The target is a DUF732 domain-containing protein from Mycobacterium.

Target sequence: MRPLLISLGAAAAIALAGPAHADGSDDTFLATVHAAGLTYSDPDQAITSGKSVCKLVNEGSNLTDIVRMIQMLNRGLQGDDATRFAAIAANSYCPQALAPPSAAS

Starting minibinder sequence: SEEEREERIKKIVKKILEEFTEENMEEAVDKIIEALKQSPGYADPLKFLKELREKGASPAKIKAAMLIFAFQSSDNNQ

Here is the predicted structure of the unmutated complex.
Amino acid sequence: MRPLLISLGAAAAIALAGPAHADGSDDTFLATVHAAGLTYSDPDQAITSGKSVCKLVNEGSNLTDIVRMIQMLNRGLQGDDATRFAAIAANSYCPQALAPPSAAS
Amino acid sequence: SEEEREERIKKIVKKILEEFTEENMEEAVDKIIEALKQSPGYADPLKFLKELREKGASPAKIKAAMLIFAFQSSDNNQ
Repeated sequence: MRPLLISLGAAAAIALAGPAHADGSDDTFLATVHAAGLTYSDPDQAITSGKSVCKLVNEGSNLTDIVRMIQMLNRGLQGDDATRFAAIAANSYCPQALAPPSAAS
Repeated sequence: SEEEREERIKKIVKKILEEFTEENMEEAVDKIIEALKQSPGYADPLKFLKELREKGASPAKIKAAMLIFAFQSSDNNQ
């Protein structure tokens, strides 16, 4: 097995993200948010906000409600930006929230 | 200015969230509501928080929503 040289590009069921969460790294989250063109005033606050997306999912909020909430609370985020933030946060901290567990259904 | 007022309100909310516990949730929510009232630009977040409270949202949900509020300002404060 020489896949260490080759990234896990065969992640058809999983996003093309790397072999796993980078140790739940907040740095990876911030880098992805920055690459998406999203701005924030404080990196610690951005991280806490991203983790809060997962708390909302666990409370039963669907992604549409979370996106609407982000838009109402952050007027600088347009619909696509709010969706991107929510997806990035879920992928970084609770990736199962993006993938339906009932894919076999 | 509006930007200065909004920055002050965000700082107040952040401070309240640092003190936010299950025991003081109702007091913390009241303080956040009073802070949001100080800017007409935050009327939508204010209405949203009141609706969460009326729907009986858990303390964790309210805290998460308010943490998202602090994430992004308009154009950040260059």

All structures and binding outcomes here are computed rather than measured, so experiments might disagree.

The first trial swaps Ile68→Asn in the binder's helix 4, and binding is probably compromised. Neither design can be placed reliably on the target, so contacts offer no explanation, though an amide may be too polar here. The starting design remains the incumbent, the best so far.

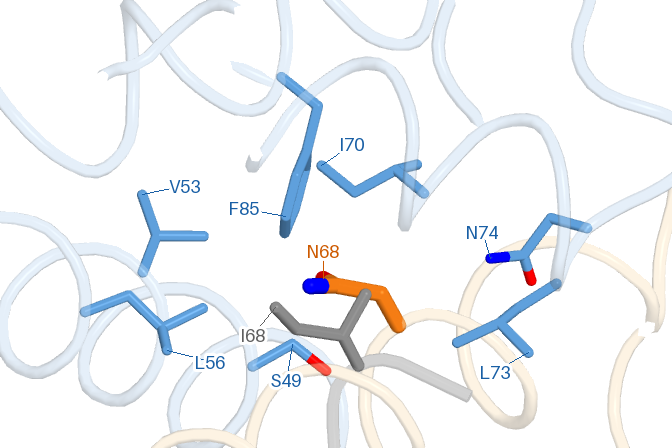
Ile68→Asn, with the old side chain gray, the new one orange and target residues, including Val53, Leu56 and Ile70, blue. In every panel, a dashed line is a polar contact in that particular model; the text goes by what most predictions agree on, which may be fewer bonds.

After Phe69→Arg, one residue along, the interface is plausibly less stable. The binding geometry is still uncertain, so it is only an inference that a flexible, charged chain is a poor substitute for the nonpolar ring.

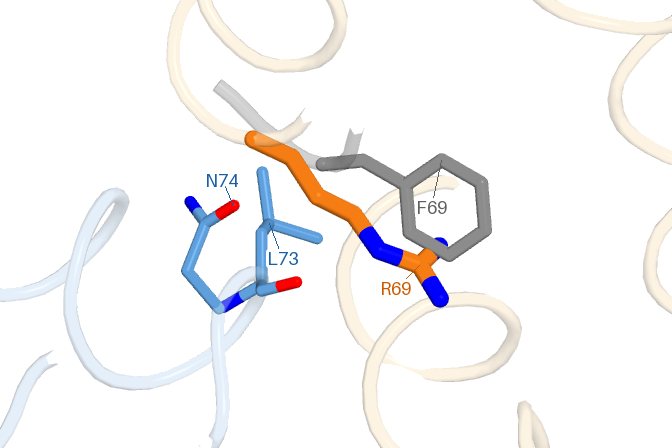
Phe69→Arg near target Leu73 and Asn74, with the old binder laid onto the new pose.

With Ser58→Val + Phe71→Tyr, the complex is predicted to hold less tightly than the incumbent's. The binder loses a hydroxyl in the loop before helix 4 and gains one on a ring within that helix. No dependable structure emerges, and either swap could be responsible.

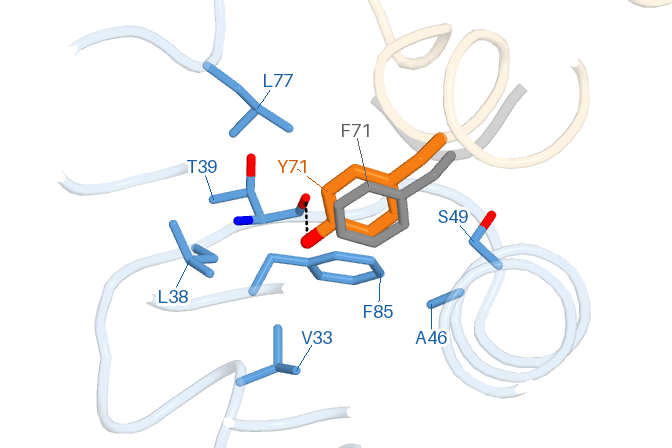
Phe71→Tyr among target residues including Thr39, Ala46, Leu77 and Phe85.

With Phe69→Tyr, the design likely ranks below the incumbent as a binder. Contacts again cannot be assigned. The ring survives and only a hydroxyl is added, which, together with the arginine result, suggests that position 69 disfavors polar groups.

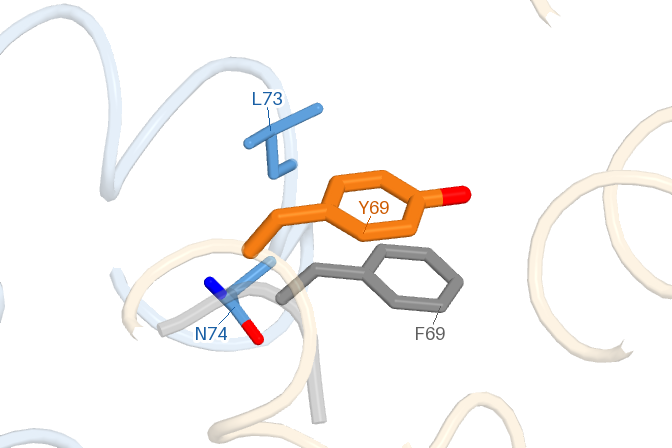
Phe69→Tyr beside target Leu73 and Asn74.

The Ala65→Leu + Phe71→Val variant is likely to bind about as well as the incumbent. Helix 4 gains nonpolar bulk at one position and loses it at another, without settling on the target. The effects may be small or may cancel, and neither swap is kept.

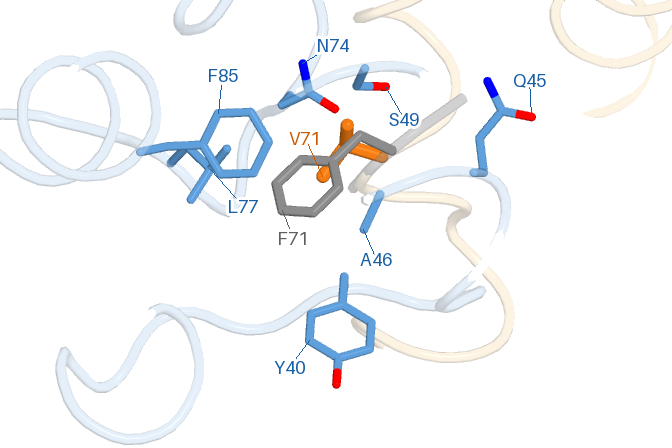
Phe71→Val with target residues including Tyr40, Ala46, Leu77 and Phe85.

Ala65→Ile + Ile68→Thr is expected to match the incumbent as a binder. Threonine is polar but keeps isoleucine's branching near the backbone, perhaps making it milder than asparagine. Binder Ile65 might also compensate. The placement is too uncertain to tell, and the pair is set aside.

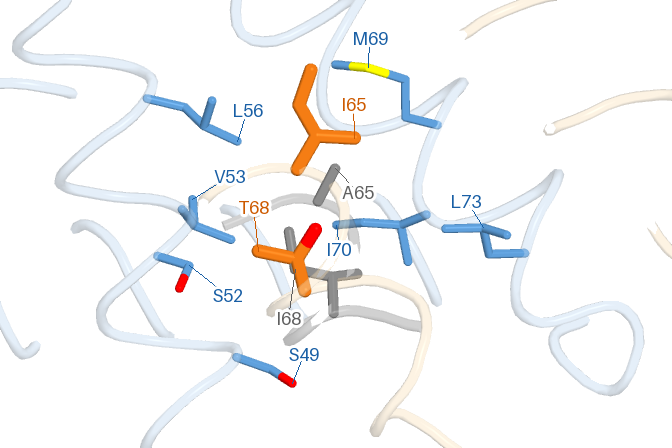
Ala65→Ile + Ile68→Thr with target residues including Val53, Leu56, Met69 and Leu73.

When Phe48→Leu is made in helix 3, binding is probably much improved. The binder now takes a well-defined position, with its Leu48 nestled against target Met69, Met72 and Leu73. Leucine plausibly fits this nonpolar helical surface where the larger, rigid ring does not. This variant becomes the incumbent.

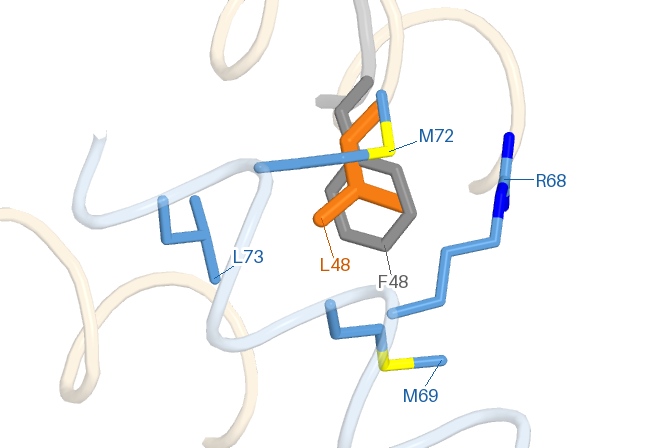
Phe48→Leu beside target Arg68, Met69, Met72 and Leu73.

The interface after Lys61→Phe + Phe71→Asn, both in helix 4, is plausibly far less stable. In the incumbent, Lys61 lies against target Glu59, while Phe71 meets target Gln45, Ser49, Asn74, Leu77 and Phe85. The variant has no reliable placement. Losing a positive charge beside an acid could hurt, as could replacing a well-surrounded ring with a small amide, and the trial cannot separate the two.

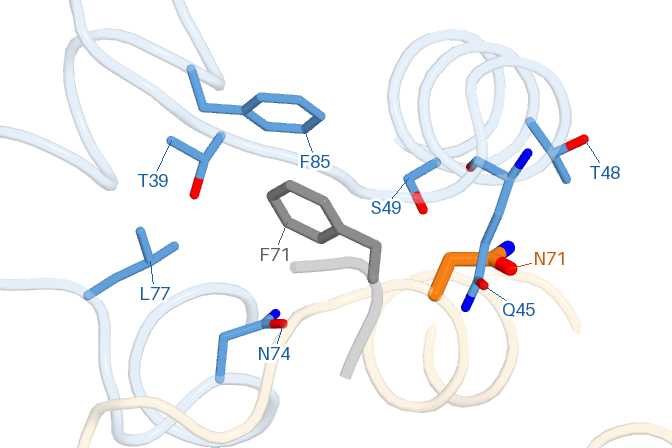
Phe71→Asn near target Ser49, Leu77 and Phe85, with the variant laid onto the earlier design's pose.

The Asp44→Gly variant is modelled to bind about as tightly as the incumbent. Asp44, in helix 3, rests on target Met72, which glycine only grazes. Meanwhile binder Phe71 trades its packing against target Gln45 and Asn74 for Tyr40. The aspartate seems to contribute little, and the incumbent stands.

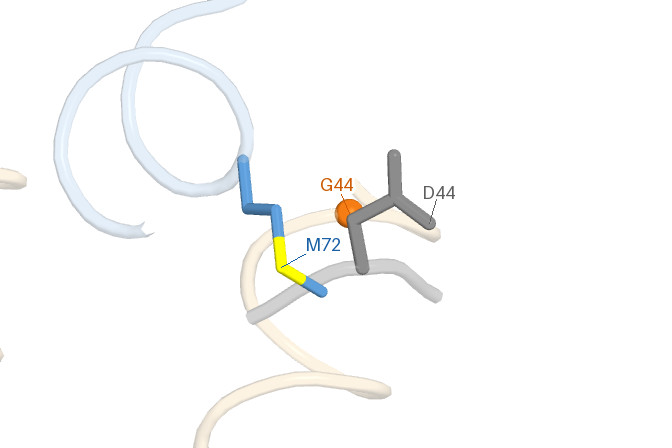
Asp44→Gly beside target Met72.

With Leu48→Phe + Asn76→Leu, the design likely ranks far below the incumbent as a binder. Its position on the target becomes uncertain again. Binder Asn76, in the tail, only brushed target Thr39, whereas Leu48 engaged target Met69, Met72 and Leu73. Given the earlier single swap at 48, restoring phenylalanine is the likely cause, though Leu76 may contribute.

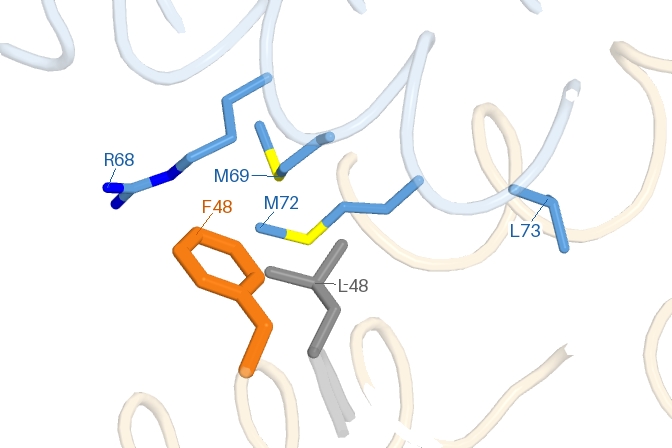
Leu48→Phe beside target Arg68, Met69, Met72 and Leu73.

The Ala60→Gly + Phe69→Gln variant is likely to bind far less avidly than the incumbent. Binder Ala60 sat against target Glu59 and binder Phe69 against target Leu73, but now no clear arrangement emerges. Glycine may loosen helix 4, and glutamine is a poor partner for leucine. The latter fits the earlier polar swaps at 69, although neither effect is isolated.

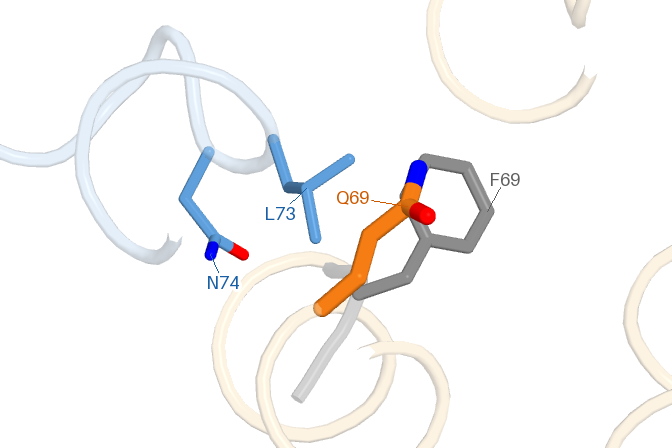
Phe69→Gln near target Leu73 and Asn74.

Against Leu67→Met + Phe69→Val, the incumbent is expected to be much the better binder. Its Leu67 leans on target Thr48 and makes a backbone hydrogen bond to target Ser49, while its Phe69 covers target Leu73. The variant cannot be positioned with confidence. Both replacements are nonpolar, so size or shape apparently matters at one or both sites.

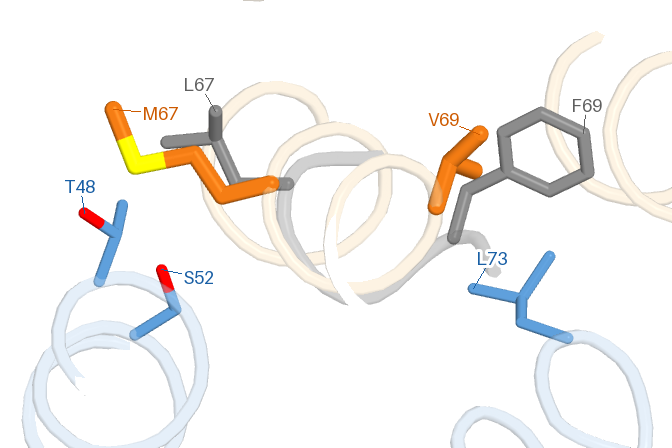
Leu67→Met + Phe69→Val with target Thr48, Ser52 and Leu73.

When Asp44→Gly + Ala70→Leu is made, binding is probably improved. Gly44 again only skims target Met72. In helix 4, the backbone hydrogen bonds from Ala70 to target Leu73 and Asn74 give way to Leu70 lying against target Gln45. Binder Leu67 gains a backbone hydrogen bond to that glutamine, and binder Ile68 exchanges target Ser49 for the nonpolar Val53. Binder Phe71 picks up target Tyr40 while losing Gln45 and its backbone bond to Asn74.

Since Asp44→Gly alone made little difference, Leu70 plausibly drives the gain by reseating the helix, perhaps with help from the glycine. Both swaps join Leu48 in the new incumbent.

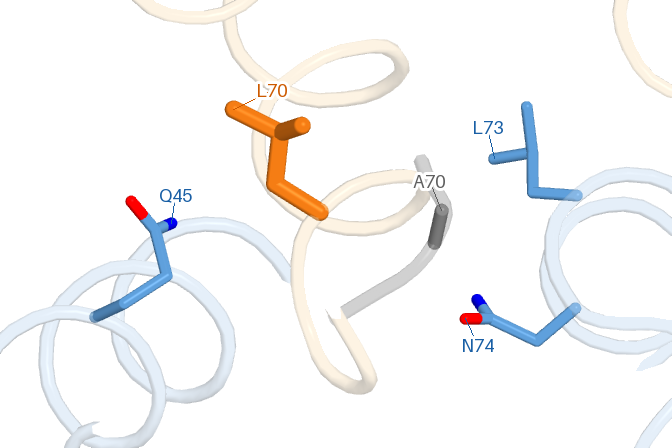
Ala70→Leu with target Gln45, Leu73 and Asn74.

After Lys47→Arg + Ser73→Pro, the interface is plausibly as stable as before. Either long, basic side chain at 47, in helix 3, rests on target Met72. In the binder's tail, proline gives up serine's hydrogen bond to target Ser41 and contacts target Gly76 and Leu77. Binder Gln72 leaves that leucine and gains hydrogen bonds to target Leu73 and Asn74, while binder Ile68 loses target Ile70. These exchanges seem to balance, and neither swap is kept.

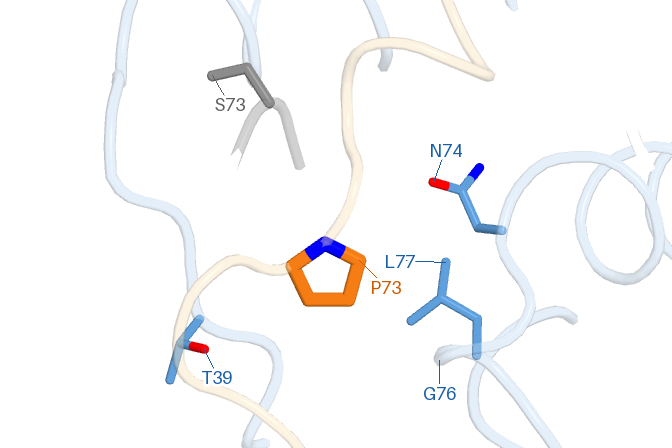
Ser73→Pro near target Thr39, Asn74, Gly76 and Leu77, with the old binder laid onto the new pose.

With Leu67→Phe + Phe71→Tyr, the complex is predicted to hold about as tightly as the incumbent's. Phe67 retains target Thr48 and Ser49 but loses the bond to Gln45. Tyr71 keeps the ring's neighbors and adds hydrogen bonds to target Thr39 and Asn74. Binder Phe69 and Gln72 gain backbone hydrogen bonds too, but binder Lys14 loses its salt bridge to target Asp42, and binder Ile68 and Gln72 part from target Val53 and Leu77, respectively. New hydrogen bonds may add little when they replace bonds to water. The incumbent stays.

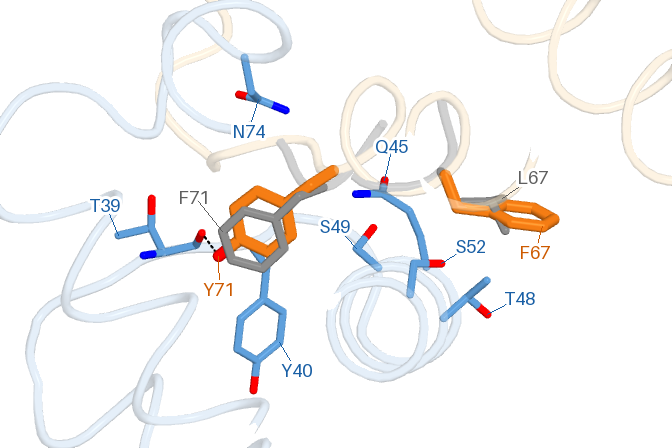
Leu67→Phe + Phe71→Tyr with target residues including Thr39, Tyr40, Thr48 and Ser49.

With Glu51→Asp + Ala64→Lys, the design likely ranks far below the incumbent as a binder. Glu51, in helix 3, formed a salt bridge with target Arg68, and Ala64, in helix 4, tucked against target Ser52 and Leu56. Neither replacement keeps a lasting contact. The binder shifts, its Lys47 leaving target Met72 and its Leu48 leaving target Leu73. Aspartate may be too short for the bridge, lysine too large for alanine's space, or both.

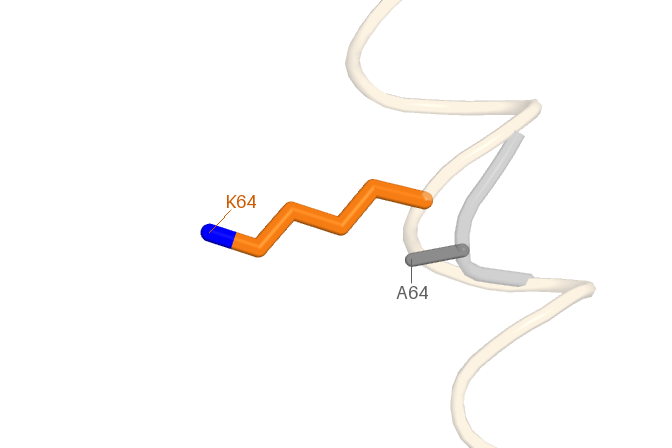
Ala64→Lys, with the old binder laid onto the new pose and no target residue near enough to draw.

The Asn76→Thr variant is likely to bind about as well as the incumbent. A glancing contact with target Thr39 disappears, suggesting that this tail position contributes little. The swap is not retained.

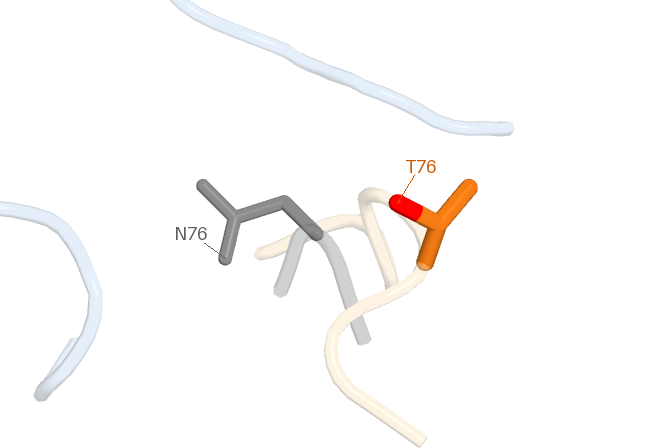
Asn76→Thr, with the old binder laid onto the new pose and no target residue within drawing range.

Ile12→Glu, in helix 1, is expected to match the incumbent as a binder. Neither side chain consistently reaches the target. The salt bridge from binder Lys14 to target Asp42 is lost, again at no evident cost, and the incumbent is unchanged.

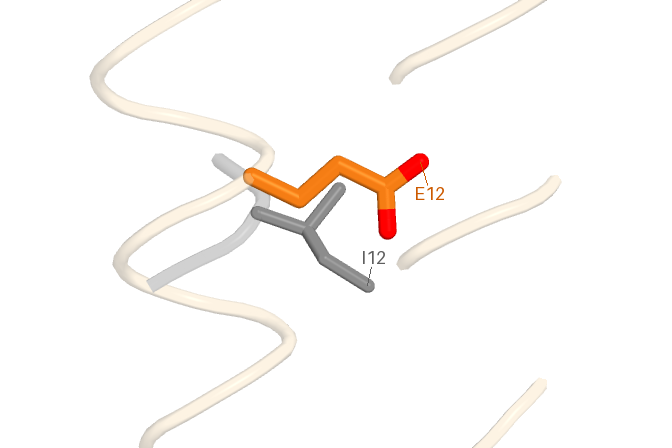
Ile12→Glu, with no target residue close enough to show.

The best design overall carries Asp44→Gly + Phe48→Leu + Ala70→Leu. It has a confidently modelled interface and is predicted to bind far better than the start.

Final sequence: SEEEREERIKKIVKKILEEFTEENMEEAVDKIIEALKQSPGYAGPLKLLKELREKGASPAKIKAAMLIFLFQSSDNNQ

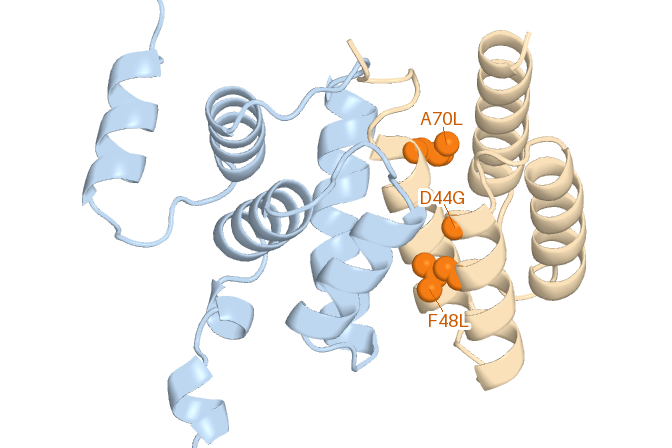
The final complex, with the target pale blue, the binder pale orange and the changes at binder positions 44, 48 and 70 as orange spheres.

The predictions favor a largely nonpolar interface carried by binder helices 3 and 4. The clearest preference is for leucine over phenylalanine at 48, against target Met69, Met72 and Leu73. On helix 4, they favor a branched, nonpolar Ile68 against target Val53, Leu56, Ile70 and Leu73, the plain ring of Phe69 on target Leu73, and Leu70, tested alongside Gly44, on target Gln45. An aromatic ring at 71 suits the site formed by target Tyr40, Ala46, Ser49, Leu77 and Phe85.

Paired swaps suggest, less firmly, keeping a bulky nonpolar residue at 67, a small Ala64 against target Ser52 and Leu56, Glu51 within reach of target Arg68, and Ala60 and Lys61 beside target Glu59. Binder positions 12, 44, 47, 73 and 76 each tolerate some change, and the Lys14 salt bridge looks dispensable. The predictions argue against phenylalanine at 48, asparagine at 68 and polar groups at 69 and, more tentatively, against a smaller side chain at 69, a small polar one at 71, a shorter acid at 51 or a long, charged one at 64.